The target was a DUF309 domain-containing protein from Paenibacillus.

Target sequence: MSKYPQAYIDYLIYFHSQRDYFECHEVLEEYWKEHPNDPLATAYVGCIQVAVSLYHQRRGNLAGAVKMLQSALKNFIESDLIKLGIEPDDFRAQLTARLAQLTAPDFQYEDLNIPLADAELEEICVKQSIEKALMWQCYSDFSNTYLINKHTLRDRSVVIAERELSRQTKQAAKRVKE

Starting minibinder sequence: MSEEQIRQYPHEVIAIILRYGMLDNIDPDIDRRFDEAVEEFERRQNNGQYDNEEDQALIAALRAILEEAEAQ

Modelled complex:
Amino acid sequence: MSKYPQAYIDYLIYFHSQRDYFECHEVLEEYWKEHPNDPLATAYVGCIQVAVSLYHQRRGNLAGAVKMLQSALKNFIESDLIKLGIEPDDFRAQLTARLAQLTAPDFQYEDLNIPLADAELEEICVKQSIEKALMWQCYSDFSNTYLINKHTLRDRSVVIAERELSRQTKQAAKRVKE
Amino acid sequence: MSEEQIRQYPHEVIAIILRYGMLDNIDPDIDRRFDEAVEEFERRQNNGQYDNEEDQALIAALRAILEEAEAQ
Repeated sequence: MSKYPQAYIDYLIYFHSQRDYFECHEVLEEYWKEHPNDPLATAYVGCIQVAVSLYHQRRGNLAGAVKMLQSALKNFIESDLIKLGIEPDDFRAQLTARLAQLTAPDFQYEDLNIPLADAELEEICVKQSIEKALMWQCYSDFSNTYLINKHTLRDRSVVIAERELSRQTKQAAKRVKE
Repeated sequence: MSEEQIRQYPHEVIAIILRYGMLDNIDPDIDRRFDEAVEEFERRQNNGQYDNEEDQALIAALRAILEEAEAQ
């Protein structure tokens, strides 16, 4: 039996094996709501904010990405990261370096891989990814505009807005390249 | 109390912050007002209690700013 909640394992798989940062937010926020006294609550919020930052980075909202990443760094403390099986020095250095890159004029999005210090946690994530026919630490698929622009799908107005946003994002990406 | 207890907002406030964080292209004035309101919560968290009328008004103000941003 894993010492990690399944919702946290699912977050890591969405993050690394699908690059589905919207689902990272959903699965971990639902767990957080259901466990209001979890001593790691603030760290889960930080994890959600890292995923939200990457969501914005891929979409070109760099101001929103910076705000989320700054907030995530404020929420992480070393002892919480250790309890989450994360290498705290490596993770904080990774996020700090990305934060600096986001303000550079030549920023090009690249995926992040959370540095896991607990080999058993990584083995669980790899195994469950394989069981779902996913590749651990895959690259983002920028041709999947639904995944990149994903919002909640339970409201028809949200679905219509999501399709329009996906179309506008493709147009904006073309203009940035020019 | 520990810094961890001081940082624990009501779940409603955290949910507002997370939902606000998903938004794009926010008017800088709205964004500034949201940041200021969150900073006020950080200032008030000395004992983690939010049951008085002033704190409920602050939560309502945060929600109103979120709704204003969502309307952009």

Every structure and every change in binding described here was predicted by computation, and none was checked by measurement.

## Candidate 1: Glu4 and Leu23

The first candidate put tryptophan in place of the binder's Glu4 and asparagine in place of Leu23. Set against the starting design, it was predicted to bind about the same.

Position 4, in the first helix, made no lasting contact with either side chain. Loop position 23 only grazed the target's His56 and Asn61, before and after. The binder shifted, and its Ile6 met the target's Asn75, but with no evident benefit. The starting design remained the current lead.

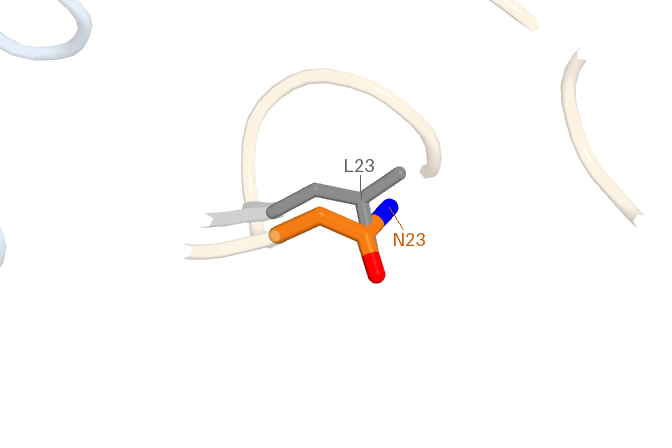
Asparagine (orange) in place of the binder's Leu23 (gray), with no target residue (blue in other close-ups) near enough to draw. Throughout, dashed lines are the polar contacts of just the one model drawn; the text follows the consensus of the predictions, so the two can differ.

## Candidate 2: Ile14 and Ala61

With threonine in place of Ile14 and glutamate in place of Ala61, the binder was expected to bind more strongly.

Thr14, in the first helix, rested against the target's Trp32 and Val45 just as isoleucine had, while the binder's Leu18 now reached Val45 too. Position 61, in the third helix, stayed off the interface. Threonine keeps isoleucine's branched shape but carries a hydroxyl, so this spot may welcome some polarity, though the two edits were not separated. Both went into the new lead.

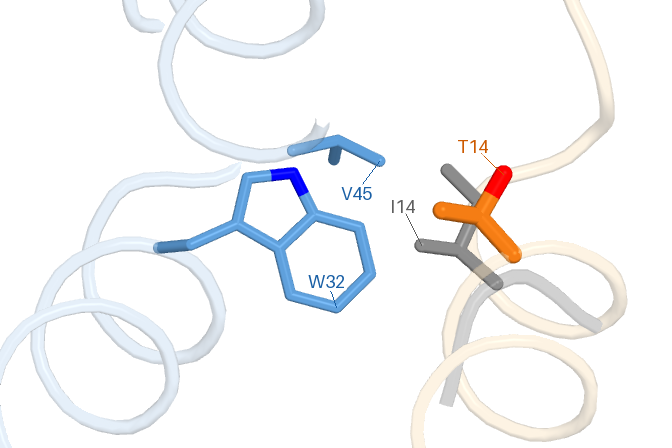
Threonine in place of Ile14, beside the target's Trp32 and Val45.

## Candidate 3: Thr14 and Asn25

When the binder took isoleucine in place of Thr14 and aspartate in place of Asn25, its complex was predicted to form less readily than the current lead's.

Ile14 still touched the target's Trp32 and Val45, but the binder's Leu18 lost Val45 again. Loop position 25 had no stable partner either way. This mirrored the previous result and suggested that threonine mattered, perhaps by letting the helix settle so that Leu18 fitted better. A cost from the added charge could not be excluded. Neither edit was kept.

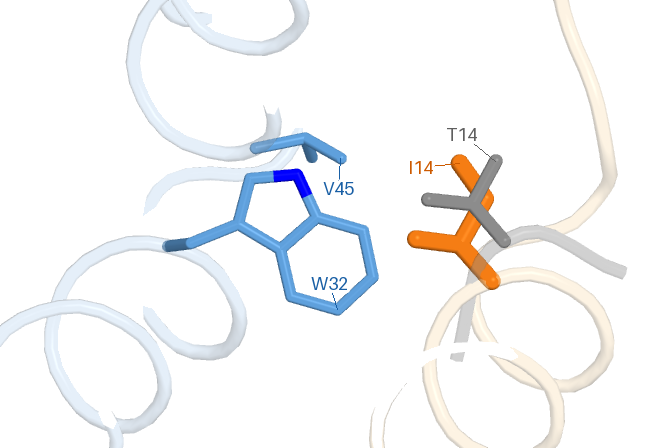
Isoleucine in place of Thr14, with the target's Trp32 and Val45.

## Candidate 4: His11 and Leu23

The form with leucine in place of His11 and serine in place of Leu23 was modelled as gripping the target less tightly than the current lead.

His11, in the first helix, had lain against the target's Trp32, Lys33 and Pro36. Leucine reached only Trp32. Ser23 brushed the target's His56 and Asn61 much as its predecessor had, making position 11 the likelier cause. A flat ring plausibly fits against tryptophan and proline better than a branched aliphatic group does. Both edits were dropped.

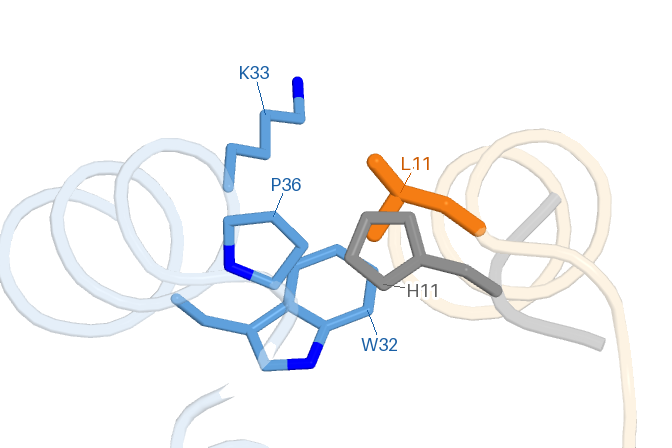
Leucine in place of His11, near the target's Trp32, Lys33 and Pro36.

## Candidate 5: His11 and Pro28

With phenylalanine in place of His11 and glutamate in place of Pro28, predicted binding stayed about level with the current lead.

Phe11 held on to the target's Trp32 and Lys33, though not Pro36. Position 28, in the second helix, engaged nothing on the target before or after. Phenylalanine lacks histidine's nitrogens but shares its flat, aromatic character, which supported the idea that the ring was what counted. The lead did not change.

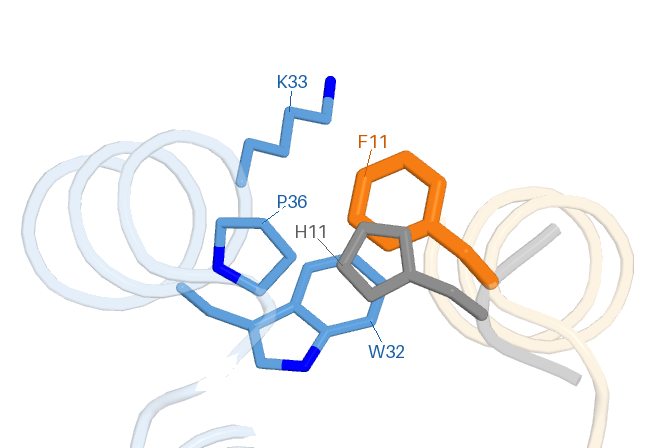
Phenylalanine in place of His11, alongside the target's Trp32, Lys33 and Pro36.

## Candidate 6: His11 and Thr14

This candidate paired phenylalanine in place of His11 with arginine in place of Thr14. Against the current lead, its computed binding was weaker.

Phe11 contacted the target's Trp32 and Pro36 but let go of Lys33. Arg14 kept Trp32 and lost Val45, and the binder's Leu18 parted from the target's Glu29. Because phenylalanine had just been tolerated, suspicion fell on arginine, whose long, charged side chain may sit poorly beside tryptophan and valine. The pair was discarded.

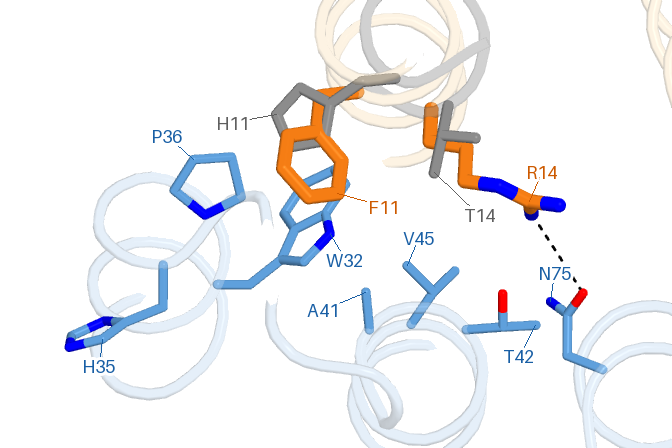
Phenylalanine in place of His11 and arginine in place of Thr14, with target residues including Trp32, Pro36 and Val45.

## Candidate 7: Asp24

The variant with tyrosine in place of Asp24 was expected to bind less strongly than the current lead.

From the loop after the first helix, Asp24 had formed a salt bridge with the target's Arg59 and a hydrogen bond with its Asn61. Tyrosine merely leaned against those residues, and the binder's Met22 also lost touch with the target's His151. This edit came alone, so the cost was its own: a bulky, neutral ring apparently could not replace a negative charge facing arginine. Asp24 stayed.

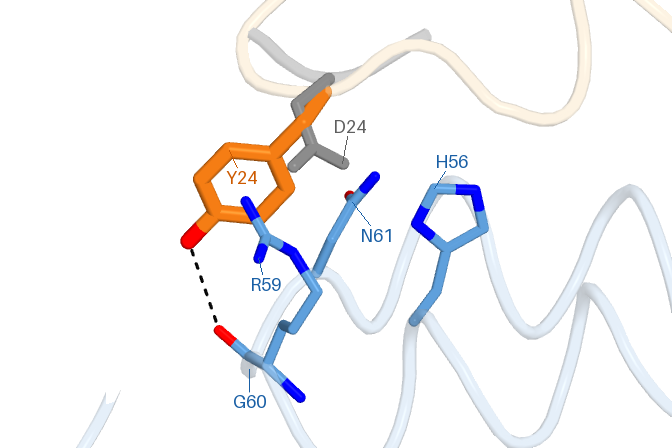
Tyrosine in place of Asp24, beside the target's His56, Arg59, Gly60 and Asn61.

## Candidate 8: Thr14 and Met22

With leucine in place of both Thr14 and Met22, the complex was predicted to form less readily than with the current lead.

Met22, at the end of the first helix, had nestled among the target's Phe22, His25, Val52, Tyr55 and His151. Leucine there lost the Phe22 and Tyr55 rings, perhaps because a branched side chain cannot thread as far as flexible methionine. Leu14 kept the target's Trp32 and Val45 but, like isoleucine, offered no polar group.

The whole binder also moved: its Glu42 gained a salt bridge to the target's Lys74, while its His11 left the target's Pro36. Either edit could have been responsible, and neither was retained.

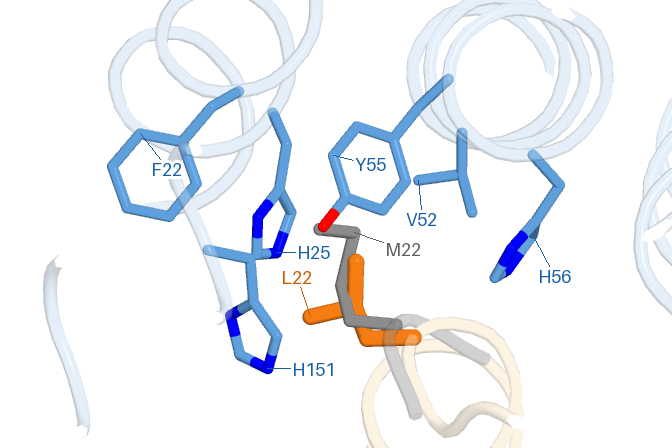
Leucine in place of Met22, among the target's Phe22, His25, Val52, Tyr55, His56 and His151.

## Candidate 9: Gln8 and Asp24

For the variant with methionine in place of Gln8 and proline in place of Asp24, modelled binding deteriorated relative to the current lead.

Gln8, in the first helix, had only skimmed the target's Thr42, and methionine found no regular partner. Proline gave up the salt bridge to the target's Arg59 and the hydrogen bond to Asn61, leaving faint contact with them and with His56. The missing carboxylate was the simplest explanation, although proline may also have constrained the loop. The lead stood.

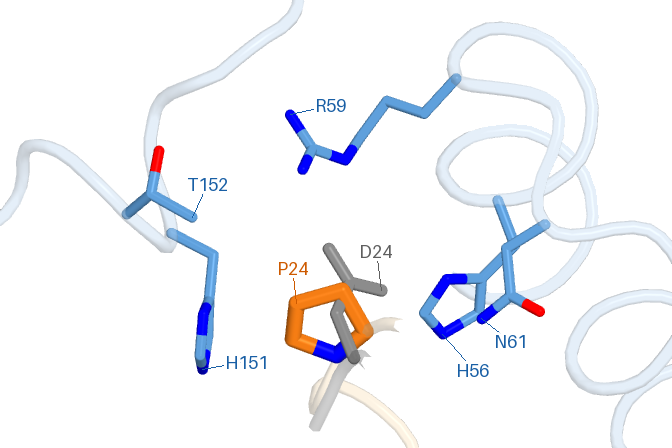
Proline in place of Asp24, with target residues including His56, Arg59 and Asn61.

## Candidate 10: Thr14

With histidine in place of Thr14, the binder was predicted to grip about as tightly as the current lead.

Histidine met the target's Trp32 and Val45, as threonine had. Since it is considerably larger, small size alone seemed not to explain the preference here. Both residues are polar and usually uncharged, which sets them apart from isoleucine, leucine and arginine. Threonine was kept.

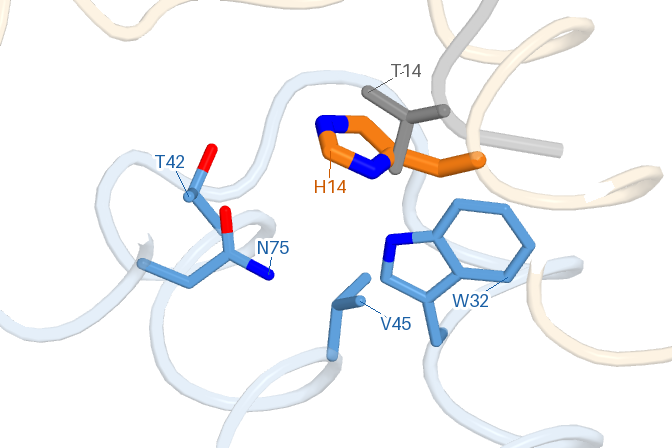
Histidine in place of Thr14, near the target's Trp32, Thr42, Val45 and Asn75.

## Candidate 11: Asn46 and Glu67

Next came aspartate in place of Asn46 and alanine in place of Glu67. Compared with the current lead, this variant was computed to bind more tightly.

Neither position 46, in the second helix, nor position 67, in the third, had sustained contact with the target before or after. Elsewhere, the binder's Ile6 settled against the target's Thr42, Asn75 and Ile77. The contacts did not explain how the edits produced that change, or which mattered. Both were carried forward.

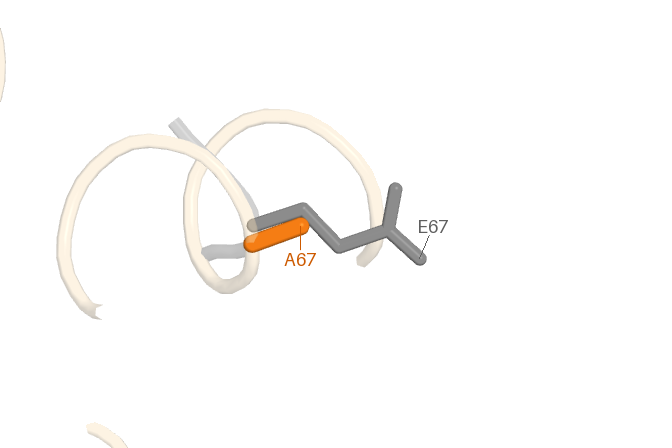
Alanine in place of Glu67, with no target residue close enough to show.

## Candidate 12: Pro10

The variant with lysine in place of Pro10 was expected to bind more strongly than the current lead.

Neither side chain engaged the target consistently. However, the binder's Arg7 now lay against the target's Asn37 and hydrogen-bonded to it, while Ile6 released the target's Thr42, Asn75 and Ile77. Proline lacks the backbone hydrogen that a helix uses for bonding, so replacing it may have regularized the first helix and repositioned its opening turns. This candidate became the lead.

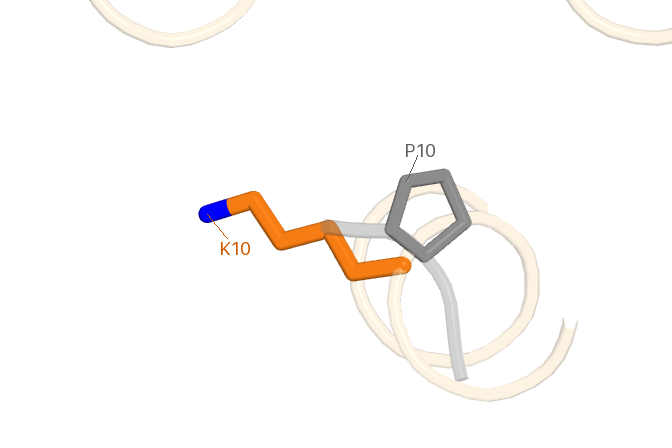
Lysine in place of Pro10, with no target residue within drawing range.

## Candidate 13: Arg7 and Ile17

Given glutamine in place of Arg7 and histidine in place of Ile17, the binder was predicted to form its complex about as readily as the current lead.

Both positions lay in the first helix. Gln7 lost arginine's contacts with the target's Pro36 and Asn37, hydrogen bond included. Ile17 had grazed the target's Gln49, and histidine added only glancing contact with Met68 and Ser71. Either Arg7 contributed little or the edits offset each other. Neither was adopted.

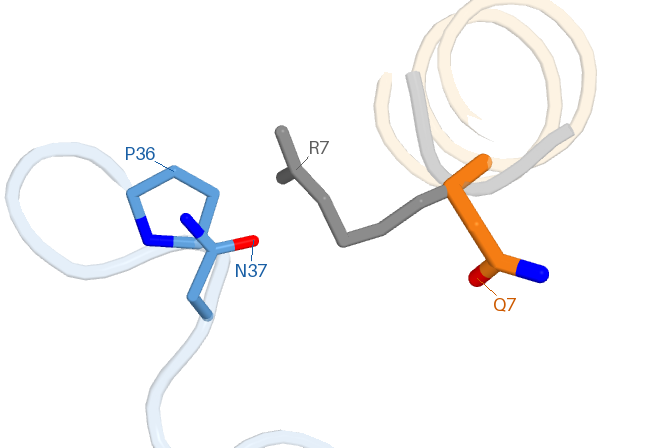
Glutamine in place of Arg7, with the target's Pro36 and Asn37.

## Candidate 14: Glu4 and Met22

The form with asparagine in place of both Glu4 and Met22 had a looser modelled grip than the current lead.

Position 4 lost only a faint touch on the target's Asn37. Asn22 made hydrogen bonds to the target's His25 and His151 and rested against the latter, but abandoned methionine's packing with Phe22, His25, Val52 and Tyr55. The new polar bonds probably did not repay the loss of nonpolar contact in this ring-lined site. Both edits were set aside.

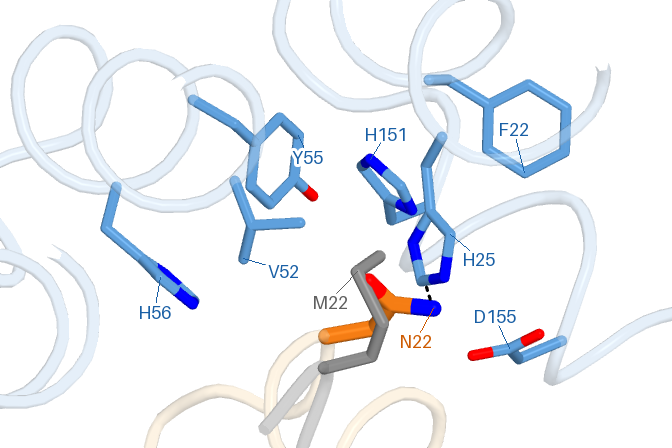
Asparagine in place of Met22, with target residues including Phe22, His25, Val52, Tyr55 and His151.

## Candidate 15: Asp24 and Glu42

With glutamate in place of Asp24 and glycine in place of Glu42, predicted binding remained much like the current lead's.

Glu24 preserved the salt bridge to the target's Arg59, trading the interactions with Asn61 for packing against His56 and Arg59. Gly42, in the second helix, lost only a marginal contact with the target's Lys74. Read alongside tyrosine and proline, glutamate suggested that negative charge mattered more at position 24 than exact length. The lead was left as it was.

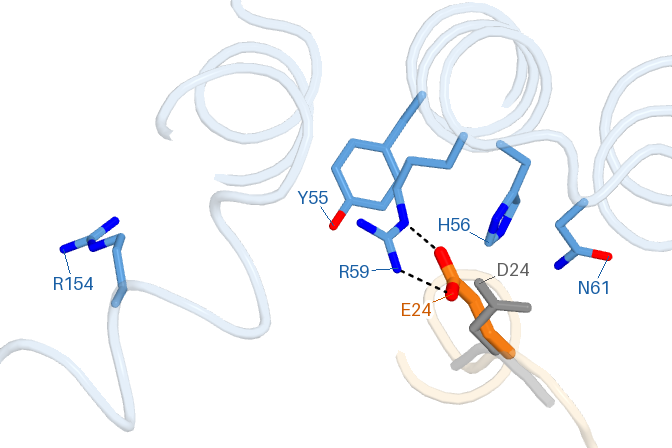
Glutamate in place of Asp24, with target residues including His56, Arg59 and Asn61.

## What the predictions favored

Candidate 12 was the best design overall, with a confidently modelled interface and far better predicted binding than the start. It carried lysine in place of Pro10, threonine in place of Ile14, aspartate in place of Asn46, glutamate in place of Ala61 and alanine in place of Glu67.

Final sequence: MSEEQIRQYKHEVTAIILRYGMLDNIDPDIDRRFDEAVEEFERRQDNGQYDNEEDQALIAELRAILAEAEAQ

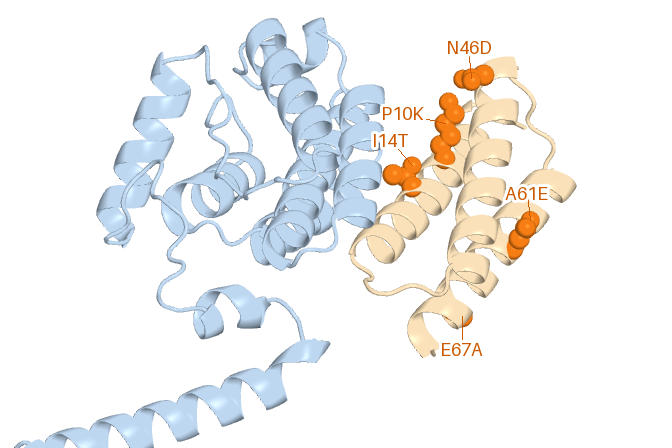
The final complex, with the target in pale blue, the binder in pale orange and side chains that differ from the start as orange spheres.

The binder's first helix carried most of the interface. Around the target's Trp32, the predictions favored a ring at binder position 11, histidine or phenylalanine, and an uncharged polar residue at 14, threonine or histidine. Farther along, they favored methionine at 22, reaching the target's Phe22, His25, Val52 and Tyr55, and an acidic loop residue at 24, facing the target's Arg59.

Other contacts came from positions that were never edited, so their preferences remained untested. The binder's Ala15 and Leu18 also met the target's Trp32, with Leu18 extending to Glu29, Val45 and Ile48. The binder's Gly21 made a backbone hydrogen bond to the target's His56, and its Asp31 and Asp35 formed salt bridges with the target's Lys67.

Single edits argued against proline at binder position 10 and against trading the acid at 24 for a neutral ring. With less certainty, because the edits came in pairs, the predictions also disfavored leucine at 11, isoleucine, leucine or arginine at 14, leucine or asparagine at 22, and proline at 24.